# Reading an Arginine-Studded Edge: A Nanobody Redesign, Swap by Swap

Let's begin with one arginine. It sits on an exposed strand of our target, its neighbors are a glutamate and an isoleucine, and it offers a binder a positive charge in the middle of a mostly greasy patch. Any partner for this surface has to decide what to do about it.

The target is a gamma-butyrobetaine hydroxylase-like N-terminal domain-containing protein from an unclassified Candidatus Omnitrophota bacterium; the sequence may be one domain of it. The binder is a nanobody, a single antibody domain that reaches its target mainly through three loops, CDR1, CDR2 and CDR3.

Target sequence: MENEEKIIPERIWQADQDTLAIRWLDRHESTYASRFLRSKCQCAVCVDELSGETRLRPGSVAEDIQPRELESVGRYGLRIHWSDGHKTGIYSFDFLRTICPCSECKAKET

Starting nanobody: QVQLVESGGGLVQAGGSLRLSCAASRSISNILNLGWYRQAPGKQRELVADINFLGVAYYADSVKGRFTIARDNAKNTAYLQMNSLKPEDTAVYYCNAWTFSDNEFDLWGQGTQVTVSS

Predicted starting complex, target first:
Amino acid sequence: MENEEKIIPERIWQADQDTLAIRWLDRHESTYASRFLRSKCQCAVCVDELSGETRLRPGSVAEDIQPRELESVGRYGLRIHWSDGHKTGIYSFDFLRTICPCSECKAKET
Amino acid sequence: QVQLVESGGGLVQAGGSLRLSCAASRSISNILNLGWYRQAPGKQRELVADINFLGVAYYADSVKGRFTIARDNAKNTAYLQMNSLKPEDTAVYYCNAWTFSDNEFDLWGQGTQVTVSS
Repeated sequence: MENEEKIIPERIWQADQDTLAIRWLDRHESTYASRFLRSKCQCAVCVDELSGETRLRPGSVAEDIQPRELESVGRYGLRIHWSDGHKTGIYSFDFLRTICPCSECKAKET
Repeated sequence: QVQLVESGGGLVQAGGSLRLSCAASRSISNILNLGWYRQAPGKQRELVADINFLGVAYYADSVKGRFTIARDNAKNTAYLQMNSLKPEDTAVYYCNAWTFSDNEFDLWGQGTQVTVSS
């Protein structure tokens, strides 16, 4: 059952031109720079599904990359259409919470 | 061009109720948050309530238990039921739809005045 409030969004917004923000039901707020999110795309073009390694080369994501459209995907995620034409990636809410770049969330990585 | 139209404002005595409506002129399938802000003279616009595409509602502490938000996606409409109104609820109330398409981030209505007299 879905009883983890930390992966259910309460509010989603653009904090500035370069930053997507999500407030979760557990009151945590995550902020994601556009270039960071683009570099974390999980689609088959961007990630080897078997190894999980990124196929994106360092520097291949434009410094001025911007989202052009956000779509909800079912009840579990977002599709982001990027200014470089990339739109195949779906960011699930559990993935978005997992990659939250704040110091508290980073301290839990191993 | 998408338009948000508010209705339901007006003058009401303290303790009374009003129901605000906000209708969008087009489909709202990509609206991630839909809600209400208010602005009293000399103050910044503040969030009152919103509801996301999952049906999760948020309320400012000052209105919890008195206000209820709902959305009807089939009618492209949000409703704010305001009960137990107080003079401090007096403000211009703005409908807001947050959508992210073609570099459009926020859609705002023109505002509707709510005045609560003692």

Everything here is computed: the structures are predicted, the verdicts on binding are derived from them, and nothing has been measured. Numbering simply runs along each chain, so it won't match the usual antibody schemes.

Our arginine is the target's R11. In the starting model, the binder's D50 forms a salt bridge with it and Y37 a hydrogen bond. Around it, the target shows two strand stretches, E10 to D16 and R68 to S72, flanked by loop residues such as P9, P67 and R75, with F93 contributed by a helix. The binder's CDR1 and CDR3 cover the strands, while CDR2 reaches toward P9, R75 and F93.

Each trial modifies the best design so far, which I'll call the baseline. Try guessing each result before I give it.

## 1. Trial 1: N33L/D50P/F100V

Three swaps, one in each CDR. The binder's N33 hydrogen-bonds to the backbone of the target's I12, D50 holds R11 by its salt bridge, and F100 lies across Q14, P67, R68, E69 and L70, with a backbone pairing to L70.

The trio is predicted to impair binding severely, so the baseline stays. The model settles on no dependable arrangement, leaving no new contacts to read. A likely factor is lost polarity: neither leucine nor proline can replace the side-chain interactions of N33 and D50. The blame can't be divided among the three.

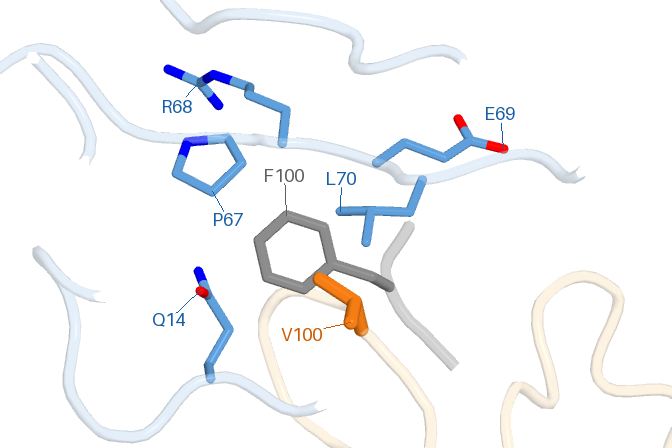
The F100V swap in close-up, with the old side chain gray, the new one orange and the target's Q14, P67, R68, E69 and L70 blue. Dashes in these pictures mark polar contacts in a single prediction; the text goes by what most predictions agree on, which may be fewer bonds.

## 2. Trial 2: F100I

Now position 100 alone. The binder's F100 is the broad CDR3 contact we just met, and isoleucine exchanges its aromatic ring for a branched, still greasy side chain.

By the score, the two are level, and the baseline keeps F100. I100 touches the same target residues, Q14 through L70, and keeps the backbone pairing with L70. Presumably bulk and greasiness matter more here than an aromatic ring.

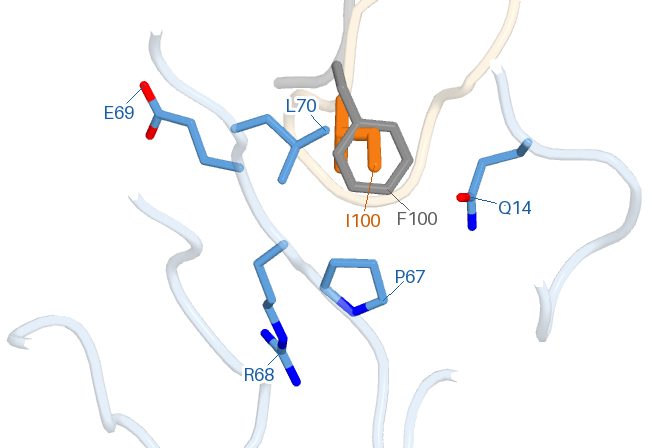
Close-up of F100I beside the target's Q14, P67, R68, E69 and L70.

## 3. Trial 3: L32M/F53W/L54P

This trial touches CDR1 once and CDR2 twice. The binder's L32 rests against the target's I12 and L70, F53 against S72 and F93, and L54 against P9 and R75.

The combination underperforms in silico by a wide margin; the baseline is unchanged. Again the predicted complex is too uncertain to yield contacts. One possibility is size: tryptophan is bulkier than the phenylalanine it replaces and may not fit beside S72 and F93. The trial can't separate that from the other two swaps.

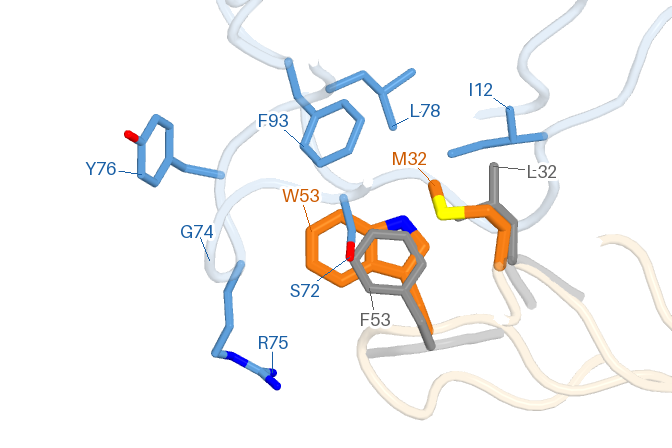
F53W and L32M laid onto the earlier design's pose, near the target's I12, S72, G74, R75, Y76, L78 and F93.

## 4. Trial 4: S101K

A single swap in CDR3. The binder's S101 is a small polar residue lying against the target's E69, and lysine brings length and a positive charge.

This one outperforms the baseline in silico and becomes the new baseline. K101 still contacts E69, and the contact list shows nothing else new. The natural inference is charge: a lysine beside a glutamate should be attracted to it, where serine is neutral.

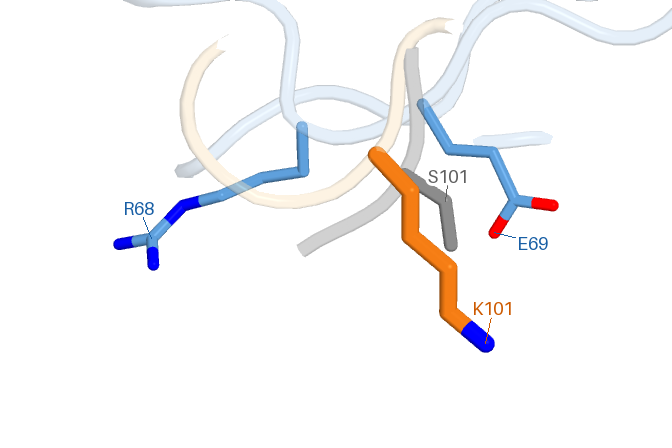
Close-up of S101K with the target's R68 and E69.

## 5. Trial 5: L32Y/V56E/D102Y

One swap per CDR again. In the current baseline, the binder's L32 leans on the target's L70, V56 sits against E10, and D102 pairs backbone to backbone with R68.

A large predicted loss of binding follows, and the baseline holds. No trustworthy pose emerges. V56E offers a plausible reason, since it sets a glutamate next to the target's own glutamate, E10, and like charges repel. Still, three swaps arrive together, and none can be convicted alone.

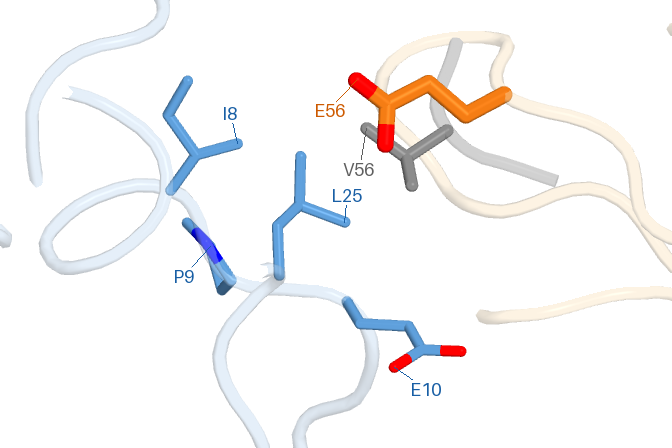
Close-up of V56E with the target's I8, P9, E10 and L25.

## 6. Trial 6: D102T

Here D102 is changed by itself. Its contact with the target's R68 runs through the backbone, so the question is what a shorter, uncharged side chain does there.

The score barely distinguishes the variant from the baseline, which stays as it is. T102 keeps the backbone pairing and adds a side-chain hydrogen bond to the backbone of R68. Perhaps that gain is offset by losing a negative charge near a positive arginine.

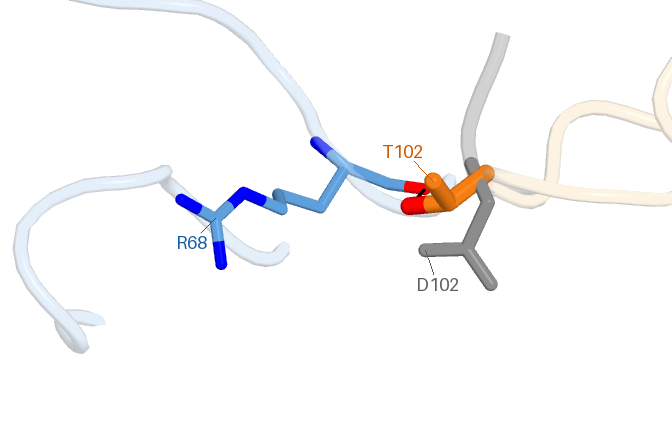
Close-up of D102T next to the target's R68.

## 7. Trial 7: S29N/F53L/Y58K

The binder's S29, in CDR1, has no steady contact with the target. In CDR2, F53 covers S72 and F93, and Y58 lies against E10.

The trio is inferior by the score, clearly though not drastically, and isn't carried forward. The new contacts can't be read with confidence. F53L may contribute, because leucine has no aromatic ring to set against the target's F93, but the trial doesn't isolate it.

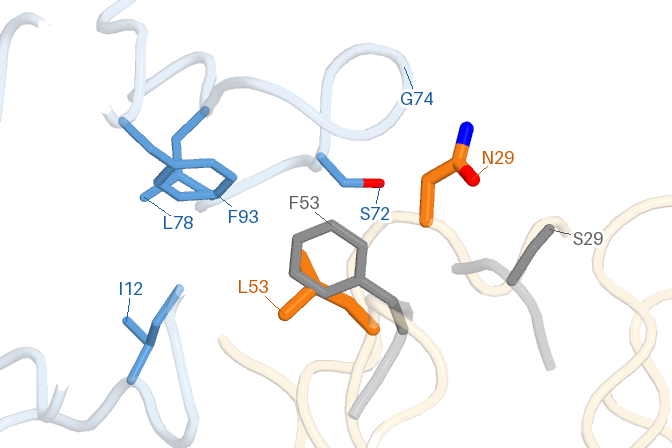
Close-up of F53L and S29N around the target's I12, S72, G74, L78 and F93.

## 8. Trial 8: L54Y/Y58W/F100E

Two CDR2 swaps and one in CDR3. The binder's L54 touches the target's P9 and R75, and its backbone hydrogen-bonds to R75. Y58 sits on E10, and F100 spans Q14 to L70 as before.

Predicted binding falls sharply, so the baseline remains. The model offers no reliable pose. The suspect I'd name is F100E, which puts a negative charge among greasy neighbors and close to the target's E69. That's a suspicion only, with two other swaps in play.

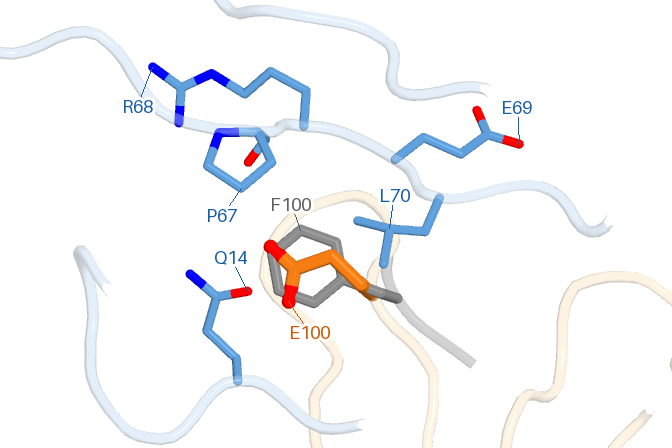
Close-up of F100E facing the target's Q14, P67, R68, E69 and L70.

## 9. Trial 9: L32Y/L54E/W98M

Each CDR changes once. The binder's L32 touches the target's L70, L54 holds P9 and R75, and W98, a large aromatic in CDR3, covers I12 and W13.

By the score this is far inferior to the baseline, which we keep. There is no settled pose to inspect. Methionine is greasy but not aromatic, so W98M may weaken the contact with the target's W13. L32Y and L54E could be equally responsible.

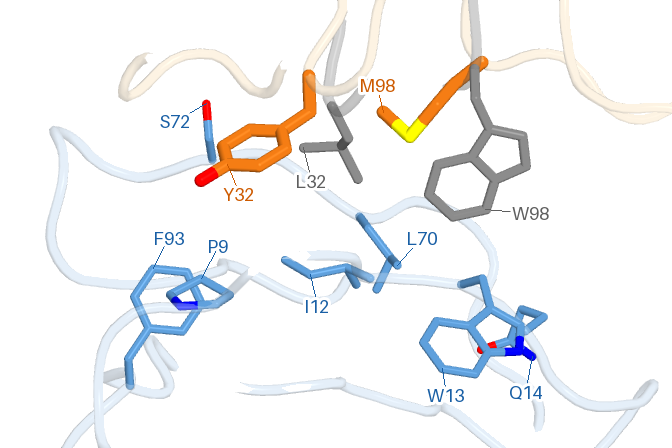
W98M and L32Y laid onto the earlier design's pose, near the target's P9, I12, W13, Q14, L70, S72 and F93.

## 10. Trial 10: F100D

Position 100 once more, and this time an acid goes in alone. The binder's F100 still covers Q14, P67, R68, E69 and L70 and pairs with L70 through the backbone.

The swap is predicted to impair binding badly, and the baseline stands. The pose is lost, and with a single swap the effect belongs to this position. The likely reason is that aspartate is small and charged where the target offers greasy L70 and P67, with the like-charged E69 alongside.

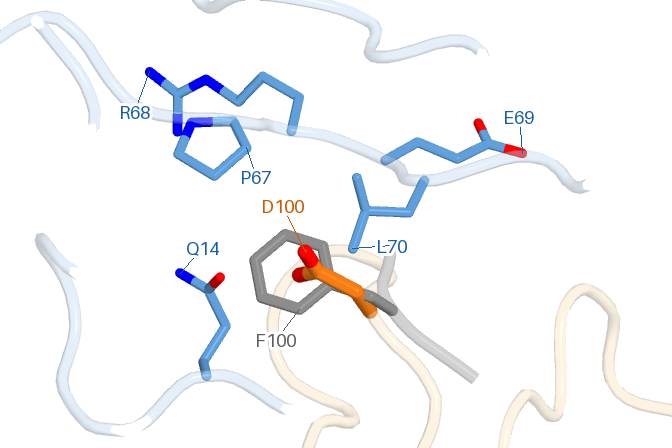
Close-up of F100D with the target's Q14, P67, R68, E69 and L70.

## 11. Trial 11: N33Q/W98F/F105Y

The binder's N33 hydrogen-bonds to the backbone of the target's I12, and W98 covers I12 and W13. F105, late in CDR3, has no steady contact with the target.

Together the three are predicted to improve binding, and they form the new baseline. Q33 keeps the hydrogen bond and also touches R11 and I12. F98 holds I12 and W13 and adds Q14, which Y105 now meets too, while the unchanged L32 picks up L78. Glutamine's extra length probably helps it reach further, though the gain belongs to the set.

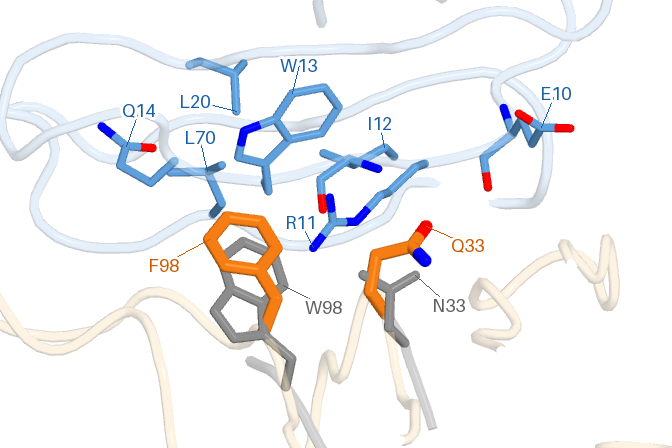
Close-up of W98F and N33Q among the target's E10, R11, I12, W13, Q14, L20 and L70.

## 12. Trial 12: L32I/F100I/N103G

F100I returns, now with company. The binder's L32 touches the target's L70 and L78, F100 covers Q14, P67, R68 and L70, and N103 hydrogen-bonds to Q17.

The trio outperforms the baseline in silico and replaces it. I32 moves to I12 and S72. I100 gives up Q14 but contacts E69, keeping its backbone pairing with L70. G103 trades the Q17 bond for a backbone pairing with R68. Elsewhere, K101 forms a salt bridge with E69, Y58 reaches R11, and Y105 hydrogen-bonds to the backbone of Q17. That salt bridge, opposite charges meeting, is one plausible source of the gain, but no single swap earns the credit.

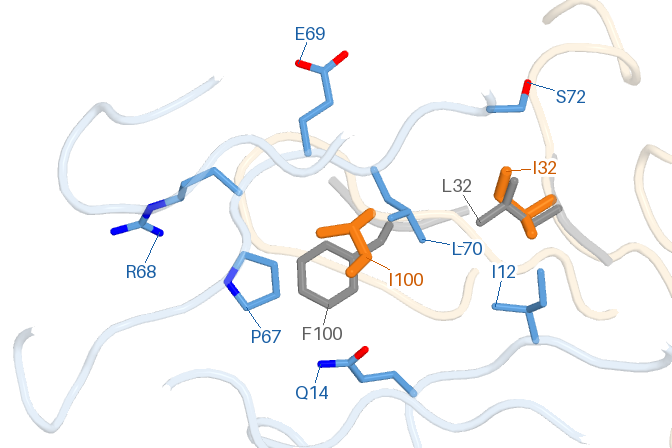
Close-up of F100I and L32I with the target's I12, Q14, P67, R68, E69, L70 and S72.

## 13. Trial 13: L54E/Y58Q/G103V

The binder's L54 touches the target's P9 and R75, Y58 touches E10 and R11, and G103 pairs with R68 through the backbone. Notice that L54E places an acid beside an arginine.

The result is greatly inferior by the score, and the baseline survives. Yet E54 does form a salt bridge with R75, Q58 hydrogen-bonds to R23, and N30 gains a bond to E69. Against that, E54 loses P9, V103 loses R68, L47 and D50 no longer pack against R11, and Y105 drops its bond to Q17. The new polar contacts apparently don't repay the lost packing and backbone pairing.

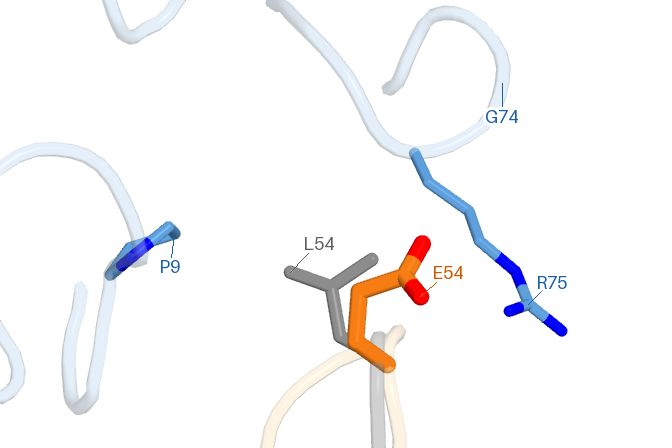
Close-up of L54E with the target's P9, G74 and R75.

## 14. Trial 14: D106Y

A single swap at the end of CDR3. The binder's D106 only grazes the target's Q14, and tyrosine is much larger.

It's a draw by the score, and the baseline keeps D106. Y106 hydrogen-bonds to the backbone of Q14, but Y37 loses its hydrogen bond to R11 and L47 its contact there. Gains and losses may roughly cancel.

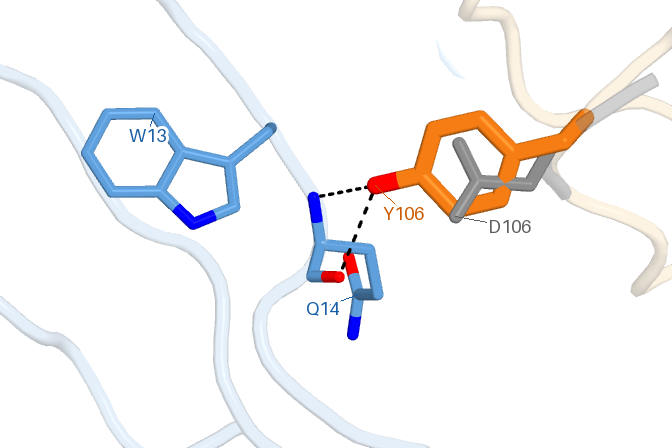
Close-up of D106Y with the target's W13 and Q14.

## 15. Trial 15: F98V

The binder's F98 is now a hub, touching the target's I12, W13, Q14, L20 and L70. Valine is greasy too, but smaller and without a ring.

Predicted binding drops heavily, and the baseline is retained. V98 makes only slight contact with I12 and W13. Y37 loses its hydrogen bond to R11, D50 its packing there, and I100 its contact with R68. The simplest inference is size: valine can't fill the space phenylalanine occupied.

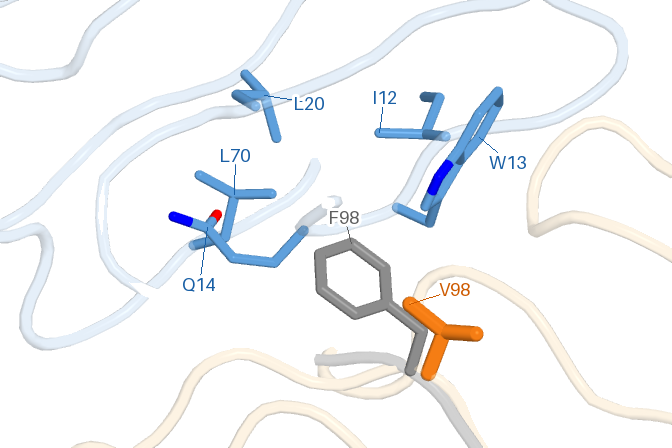
Close-up of F98V with the target's I12, W13, Q14, L20 and L70.

## 16. Trial 16: F53V/G103L/Y105R

The binder's F53 covers the target's S72 and F93, G103 pairs with the backbone of R68, and Y105 packs against Q14 and Q17 while hydrogen-bonding to the backbone of Q17.

The trio underperforms in silico, by a clear but not extreme margin, and the baseline stays. V53 keeps S72 but loses F93, which L54 now touches instead. L103 has no steady contact, and R105 bonds to the backbone of P67 in place of its glutamine contacts. Q33 also loses I12, and both L47 and Y58 lose R11. Valine's smaller size probably explains the lost F93 contact, but not necessarily the whole decline.

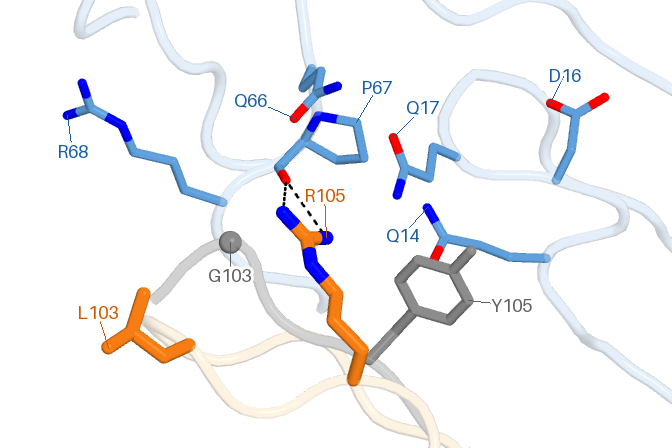
Close-up of Y105R and G103L around the target's Q14, D16, Q17, Q66, P67 and R68.

## 17. Trial 17: A57P

One swap in CDR2. The binder's A57 merely brushes the target's E10, between the busier neighbors V56 and Y58.

P57 is superior by the score and enters the baseline. Its own contact with E10 is as faint as before; the visible change is next door, where Y58 now also touches R23. The contacts don't really explain the improvement.

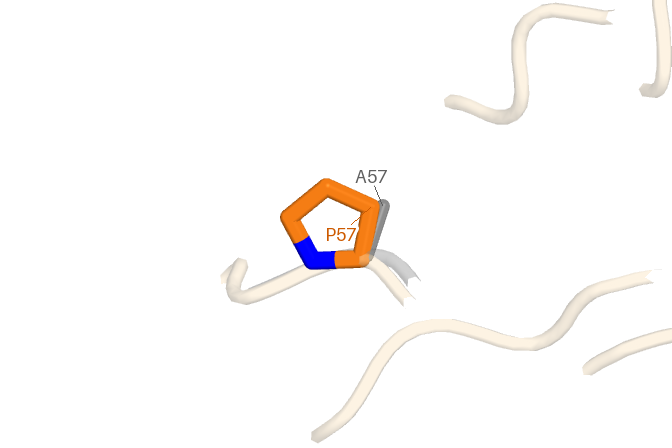
Close-up of A57P, where no target residue is close enough to be drawn.

## 18. Trial 18: I32L

Finally, CDR1 again. The binder's I32 touches the target's I12, L70 and S72, and leucine has the same greasy character in a different shape.

The score calls it even, so the baseline keeps I32. L32 holds L70 and gains L78 but gives up I12 and S72, and K101 loses its salt bridge with E69. Similar size and greasiness may be why the two remain interchangeable overall.

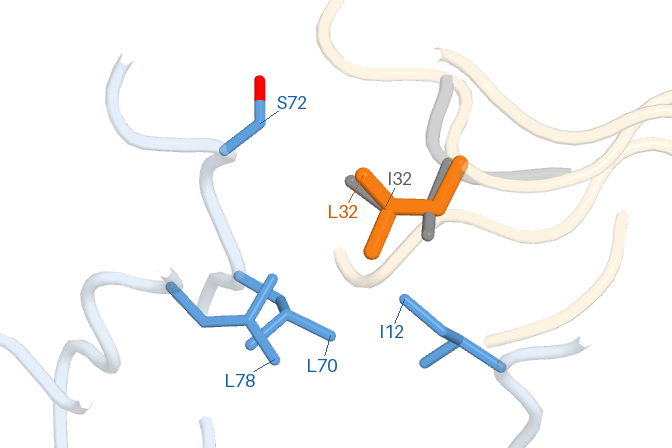
Close-up of I32L with the target's I12, L70, S72 and L78.

## The design we end with

The overall best is therefore the baseline from trial 17. It combines L32I, N33Q, A57P, W98F, F100I, S101K, N103G and F105Y, and its predicted binding is far better than the starting design's.

Final nanobody: QVQLVESGGGLVQAGGSLRLSCAASRSISNIIQLGWYRQAPGKQRELVADINFLGVPYYADSVKGRFTIARDNAKNTAYLQMNSLKPEDTAVYYCNAFTIKDGEYDLWGQGTQVTVSS

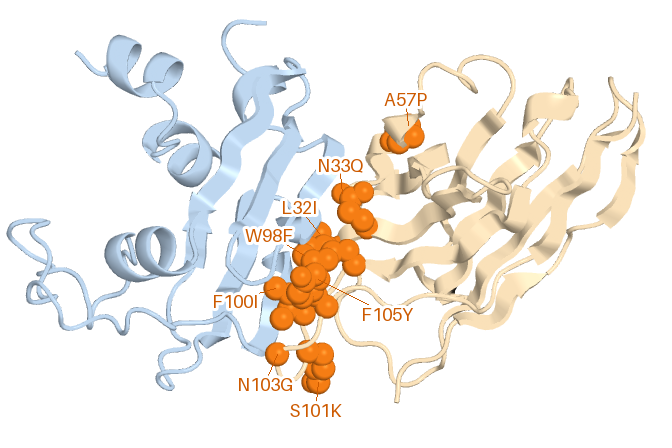
The whole final complex, with the target pale blue, the binder pale orange and the side chains that differ from the start as orange spheres.

## What this target wants from a binder

The predictions favor a greasy core in CDR3. Position 98 wants a large aromatic to cover the target's I12 and W13: tryptophan and phenylalanine both serve, while valine alone is very costly. Position 100 wants a bulky greasy residue against P67 and L70. Phenylalanine and isoleucine score alike there, and aspartate alone does great damage.

Around that core, charge should be matched. Lysine at 101 suits the target's E69, a gain seen in isolation. D50 faces R11 throughout the successful designs, and its only replacement, proline, fails in company. At 33, a side chain that hydrogen-bonds to the backbone of I12 looks worth keeping, with glutamine arriving in a winning set.

Position 32 accepts leucine or isoleucine. In CDR2, F53, L54, V56 and Y58 are best left alone for now: every replacement tried comes in a losing group, so the warning is real but shared. Proline at 57 helps by itself, for reasons the contacts leave open.

Backbone pairing with R68 deserves protection. Threonine at 102 preserves it at no predicted cost. Glycine at 103 provides it, whereas valine and leucine there lose it, both in losing sets. Tyrosine at 105 suits Q14 and Q17, though it too arrives with partners.

Above all, the predictions advise against putting acids into the greasy core, shrinking its large side chains, or buying a new salt bridge with lost packing, as L54E's trial seems to do.